Researcher: The target is a putative nuclear transport factor 2 from Monocercomonoides exilis.

Target sequence: MAATPQAASSSVQQLATETLQRYYTLLDTNREGLNTLYQPTSIMTMEGKEFVGAAILTQLKGLPQMKHTPKHFSIQPSPGPNCFHAMVIGEVQVAGTTASTLFAEYFHLVPNGTNFYVANQFFRTRIA

Starting binder: QEEEEEELASIREFFKRAFERIKELISSEGDAKDGESVIEFLEELWEDAERAIKNGKFKFYSSEV

The structures and outcomes here are computed predictions, not measurements.

The first step is R21E+K57R+Y61N. Binder Arg21 hydrogen-bonds to target Ser74, Lys57 touches target Glu50, and Tyr61 rests on the target's Gly80, Pro81, Cys83 and Val110. What happens?

Modeller: Predicted binding is reduced. Glu21 hydrogen-bonds to target His72 and Ser74, and Arg57 forms a salt bridge with Glu50, but Asn61 only grazes Gly80. Losing the ring may outweigh the polar gains, though no change is tested alone.

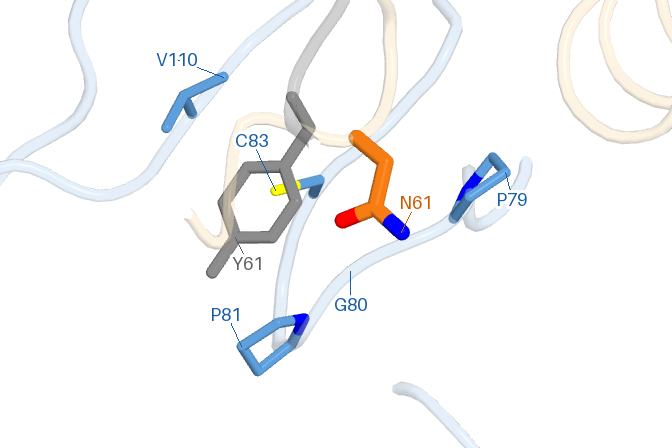
Y61N beside target Gly80, Pro81, Cys83 and Val110, with the old side chain gray, the new one orange and target residues blue. Here and below, any dashes link polar atoms that lie close in one sampled model; the discussion ignores those that don't recur across predictions.

Researcher: What about E44A+A49K+R51I, in the second helix? Glu44 touches target Arg124 and pairs with Arg126, Ala49 touches target Phe122, and Arg51 sits near the like-charged Arg124.

Modeller: This also reduces predicted binding. Ala44 loses the salt bridge, Ile51 makes no lasting contact, and Lys49 lies against Phe122. A charge on that hydrophobic patch could be costly, but the changes can't be separated.

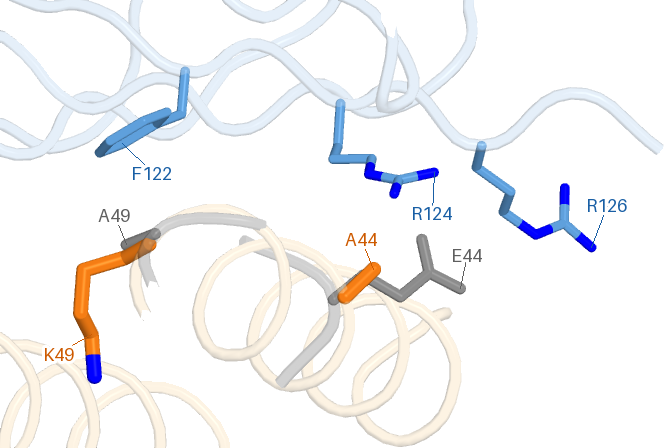
E44A and A49K with target Phe122, Arg124 and Arg126.

Researcher: And L45W? Binder Leu45 sits on the target's sheet, among Met87, Ala104, Glu105, Phe122, Phe123 and Arg124.

Modeller: Predicted binding is greatly reduced. Tryptophan reaches target Tyr106 and hydrogen-bonds to Ala104's backbone, but binder Val38 leaves target Ile89 and binder Leu42 shifts off Met87. The large ring probably disturbs how the helix sits.

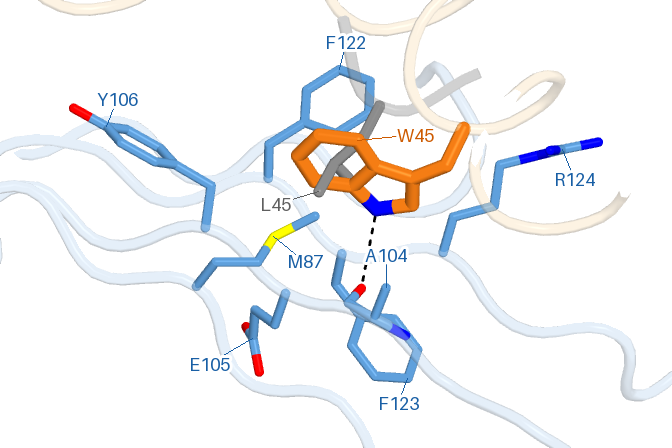
L45W among target Met87, Ala104, Tyr106, Phe122 and Arg124.

Researcher: E13L replaces a first-helix glutamate that hydrogen-bonds to target Gln76. What follows?

Modeller: Predicted binding is essentially unchanged. Leucine finds no stable partner, so that hydrogen bond seems dispensable.

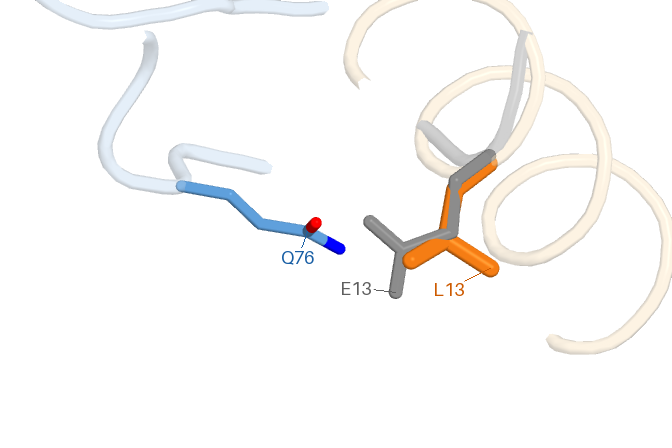
E13L near target Gln76.

Researcher: How does F15W fare? Binder Phe15 lies against target Met87 and Tyr106.

Modeller: It reduces predicted binding. Tryptophan keeps both partners, but binder Ile11, Val38 and Leu42 lose hydrophobic contacts, suggesting that the bulk displaces its neighbours.

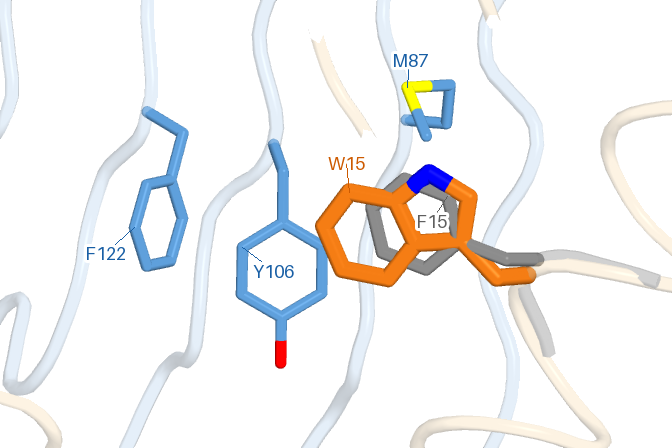
F15W with target Met87, Tyr106 and Phe122.

Researcher: And F15L, at that same contact with Met87 and Tyr106?

Modeller: Again, predicted binding is reduced. Leucine scarcely reaches either residue. With larger and smaller replacements both losing, phenylalanine appears to be the size that fits.

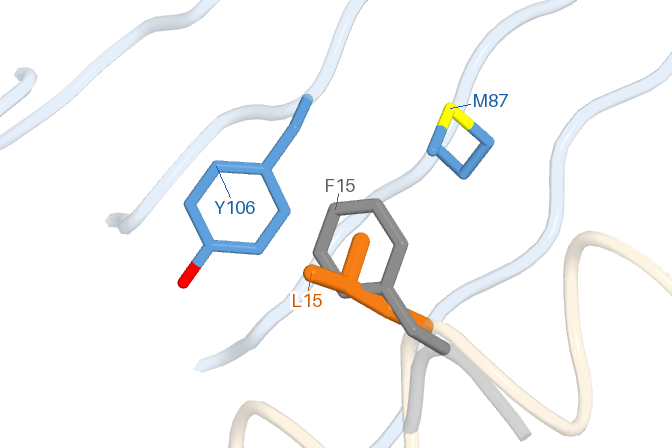
F15L with target Met87 and Tyr106.

Researcher: Next is F14W+V38A+D48S. Phe14 covers target Ser74, Gln76, His85, Ala86, Met87 and Tyr106. Val38 touches target Ile89, while Asp48 touches target Thr45 and pairs with Arg124.

Modeller: The result is greatly reduced predicted binding. Trp14 keeps most partners and hydrogen-bonds to Gln76, but Ala38 leaves Ile89 and Ser48 loses the salt bridge. Any of these changes could contribute.

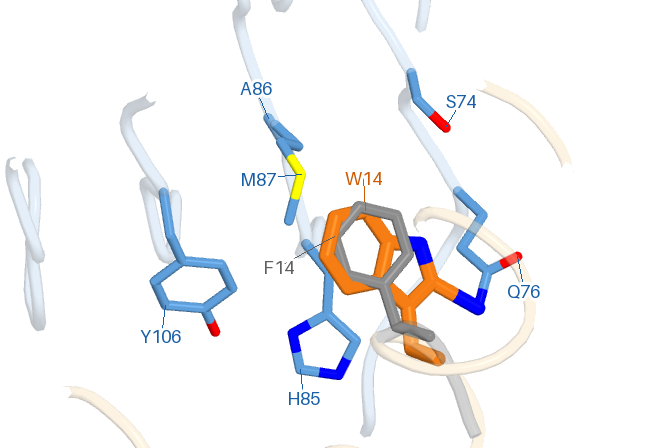
F14W among target Gln76, His85, Met87 and Tyr106.

Researcher: What does A49L do? Binder Ala49 touches target Phe122.

Modeller: It leaves predicted binding about the same. Leucine also reaches target Tyr106, but binder Ile11 loses that contact, so the two may simply trade places.

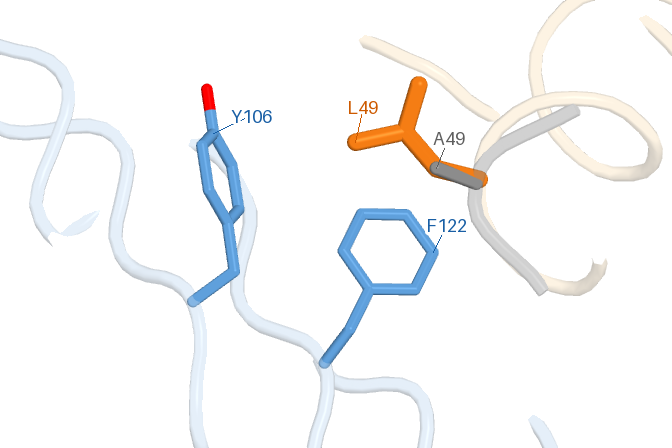
A49L beside target Tyr106 and Phe122.

Researcher: Consider E7R+L45F+Y61H. Glu7 touches target Pro79, Leu45 sits on the sheet around target Ala104, and Tyr61 covers the target's Gly80 loop.

Modeller: Predicted binding is sharply reduced. Neither Arg7 nor His61 holds a contact. Phe45 reaches target Tyr106 while binder Val38 leaves Ile89, as with Trp45. Crowding is plausible, though it isn't isolated here.

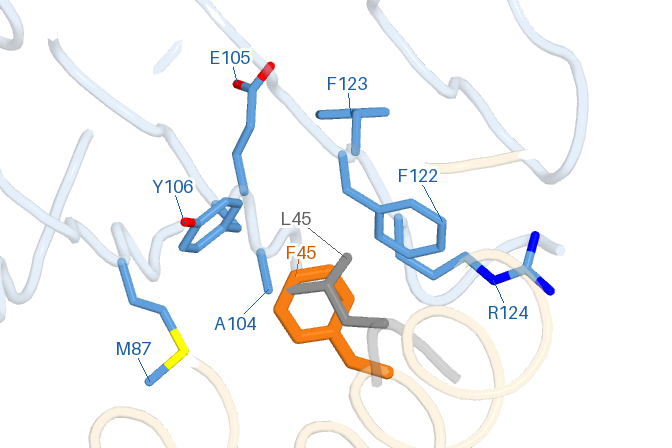
L45F among target Met87, Ala104, Tyr106, Phe122 and Arg124.

Researcher: What about E44M alone? Binder Glu44 lies along target Arg124 and pairs with Arg126.

Modeller: There is little change in predicted binding. Methionine keeps the Arg124 contact without the salt bridge, so this charge looks optional, and its loss alone is unlikely to explain the earlier E44A combination.

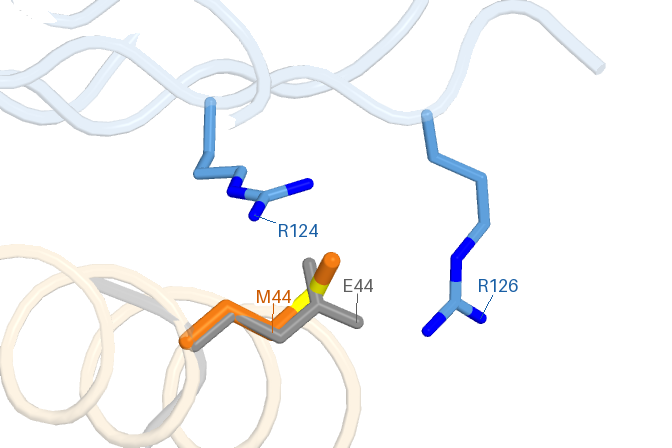
E44M beside target Arg124 and Arg126.

Researcher: And L45V, shortening the leucine that spans target Met87, Ala104, Phe122 and their neighbours?

Modeller: Predicted binding is roughly unchanged. Valine retains only Ala104 and Arg124, while binder Val38 gains target Leu102 and binder Leu42 gains Ile89. Neighbours may compensate for a smaller hydrophobic residue more easily than they accommodate a ring. The baseline is still the starting design.

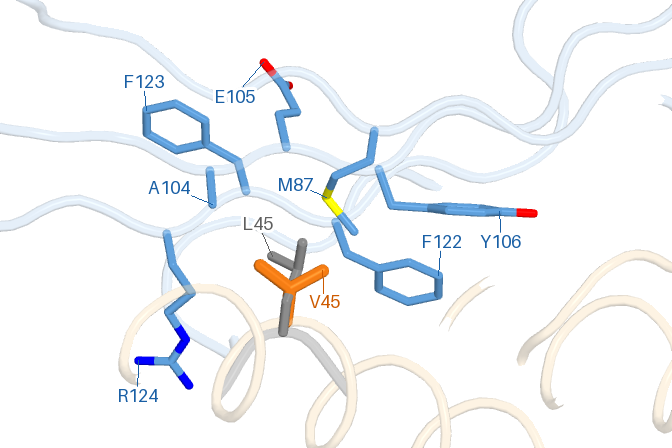
L45V among target Met87, Ala104, Phe122 and Arg124.

Researcher: Now F41M. Binder Phe41 contacts target Leu102, Phe103, Thr125 and Arg126.

Modeller: Predicted binding is improved, and this becomes the baseline. Methionine keeps those partners and adds Ala104 and Arg124, while binder Glu44 gains a salt bridge to Arg124. A flexible chain probably follows the sheet more closely than a rigid ring.

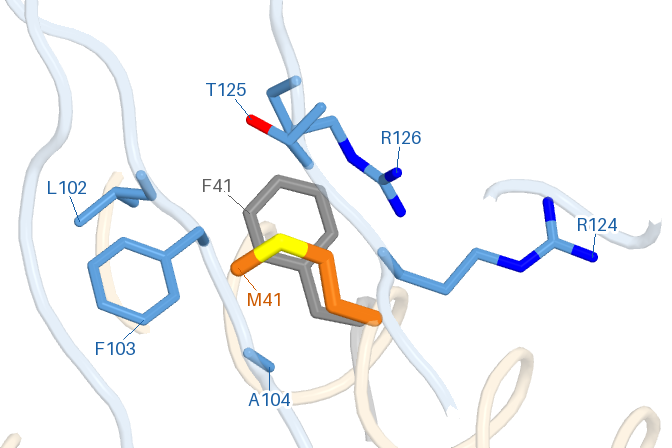
F41M against target Leu102, Phe103, Ala104, Arg124, Thr125 and Arg126.

Researcher: On that baseline, what does E7T+F14Y+V38A do? Glu7 touches target Pro79, Phe14 covers the patch around target His85 and Met87, and Val38 meets target Ile89.

Modeller: It greatly reduces predicted binding. Tyr14 hydrogen-bonds to the backbone of target Ser74 and Met87, but Thr7 and Ala38 lose their partners, and binder Ser10 and Ile11 come off His85. The first helix may be shifting. V38A also appears in an earlier large loss, but never alone.

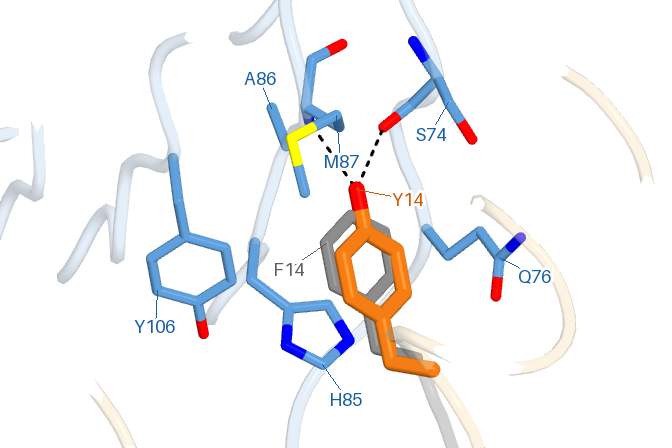
F14Y among target Ser74, Gln76, His85, Met87 and Tyr106.

Researcher: F58Y+K59N+Y61H alters the binder's tail. Phe58 touches target Asn120 and Phe122. Lys59 touches target Thr41 and Ile43, with a backbone hydrogen bond to Asn120, and Tyr61 covers target Gly80, Pro81 and Cys83.

Modeller: Predicted binding stays about level, so the baseline stands. Tyr58 hydrogen-bonds to target Tyr106, and Asn59 to the backbone of target Thr41 and Ala119, while His61 only brushes the loop. Gains and losses may cancel.

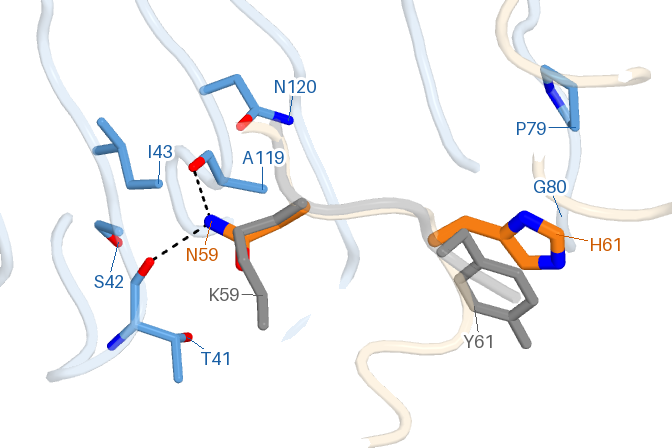
K59N and Y61H near target Thr41, Pro79, Gly80, Ala119 and Asn120.

Researcher: And S37I+F58Y+K59N? Ser37 just grazes target Leu102 and Arg126, Phe58 lies on target Asn120 and Phe122, and Lys59 meets target Thr41, Ile43 and Asn120.

Modeller: This improves predicted binding, and all three changes join Met41 in the baseline. Ile37 settles against Leu102, Tyr58 keeps phenylalanine's partners, and Asn59 again bonds to the target backbone. Added hydrophobic contact and a better anchored tail may both help. This step differs from the previous one at both 37 and 61, so isoleucine can't take sole credit.

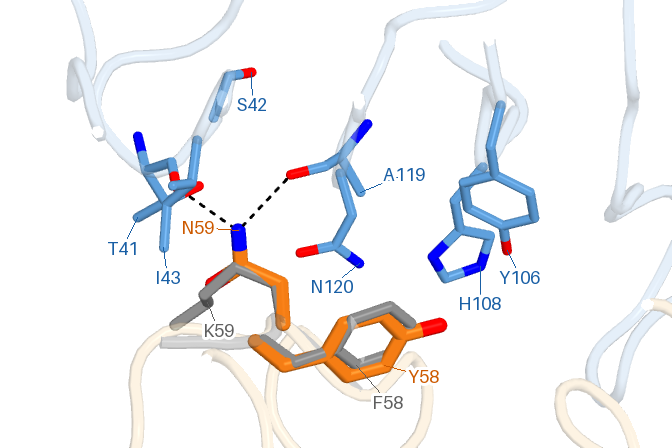
K59N and F58Y near target Thr41, Tyr106, Ala119 and Asn120.

Researcher: What about R21E+L45T+D48E? Arg21 now only skims target Ser74, and Leu45 still sits around target Ala104. Asp48 touches target Thr45 and Phe122 and pairs with Arg124.

Modeller: Predicted binding is reduced by a wide margin. Glu21 hydrogen-bonds to target His72 and Ser74, and Glu48 keeps the salt bridge, but binder Thr45 hardly meets the sheet. Since similarly sized valine was tolerated on an earlier baseline, threonine's polarity is a suspect, although R21E may contribute.

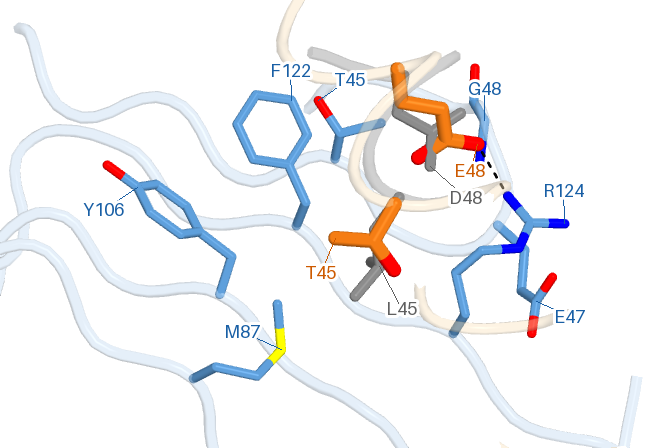
L45T and D48E near target Thr45, Gly48, Met87, Phe122 and Arg124.

Researcher: And D48E alone, replacing that aspartate beside target Thr45, Phe122 and Arg124?

Modeller: It leaves predicted binding essentially unchanged and isn't kept. Glutamate retains the salt bridge and hydrogen-bonds to the backbone of target Gly48. Either acid seems to serve, which points to L45T, R21E or both for the previous loss.

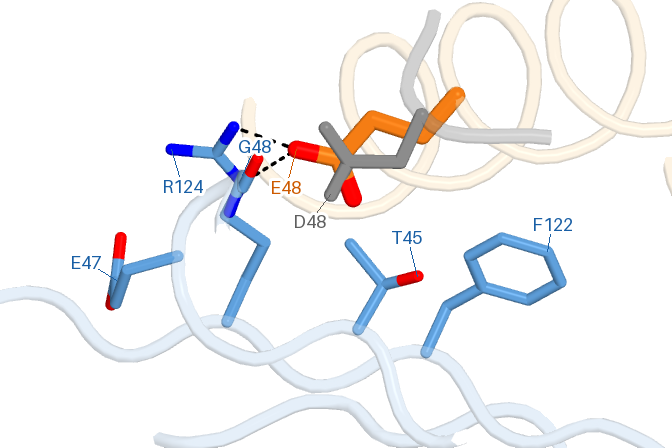
D48E beside target Thr45, Glu47, Gly48, Phe122 and Arg124.

Researcher: Which design is best overall?

Modeller: The one carrying S37I+F41M+F58Y+K59N. Its predicted binding is greatly improved over the start, and its modelled interface is confident.

Final binder: QEEEEEELASIREFFKRAFERIKELISSEGDAKDGEIVIEMLEELWEDAERAIKNGKYNFYSSEV

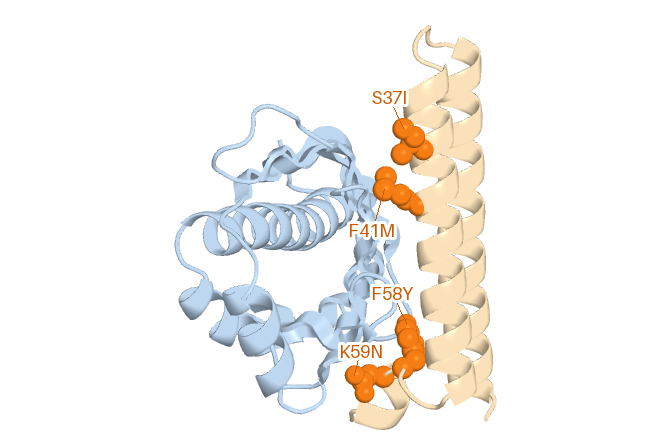
The final complex, with the target pale blue, the binder pale orange and the changed side chains as orange spheres.

Researcher: What does this target want from a binder?

Modeller: The predictions favor closely fitted hydrophobic side chains across its sheet. That means phenylalanine at binder position 15, against target Met87 and Tyr106, flexible methionine at 41, and leucine or valine at 45. Binder Phe14, Val38 and Tyr61 look worth keeping, though they are only altered in combinations. Ile37, Tyr58 and Asn59 are favored as a group, adding contact with target Leu102 and hydrogen bonds to the target backbone. Either acid at 48 pairs with target Arg124, whereas the binder's acids at 13 and 44 appear optional.

The predictions argue against tryptophan at 15 or 45 and leucine at 15, and less firmly against phenylalanine or threonine at 45. Extra hydrogen bonds don't appear to make up for poor hydrophobic fit.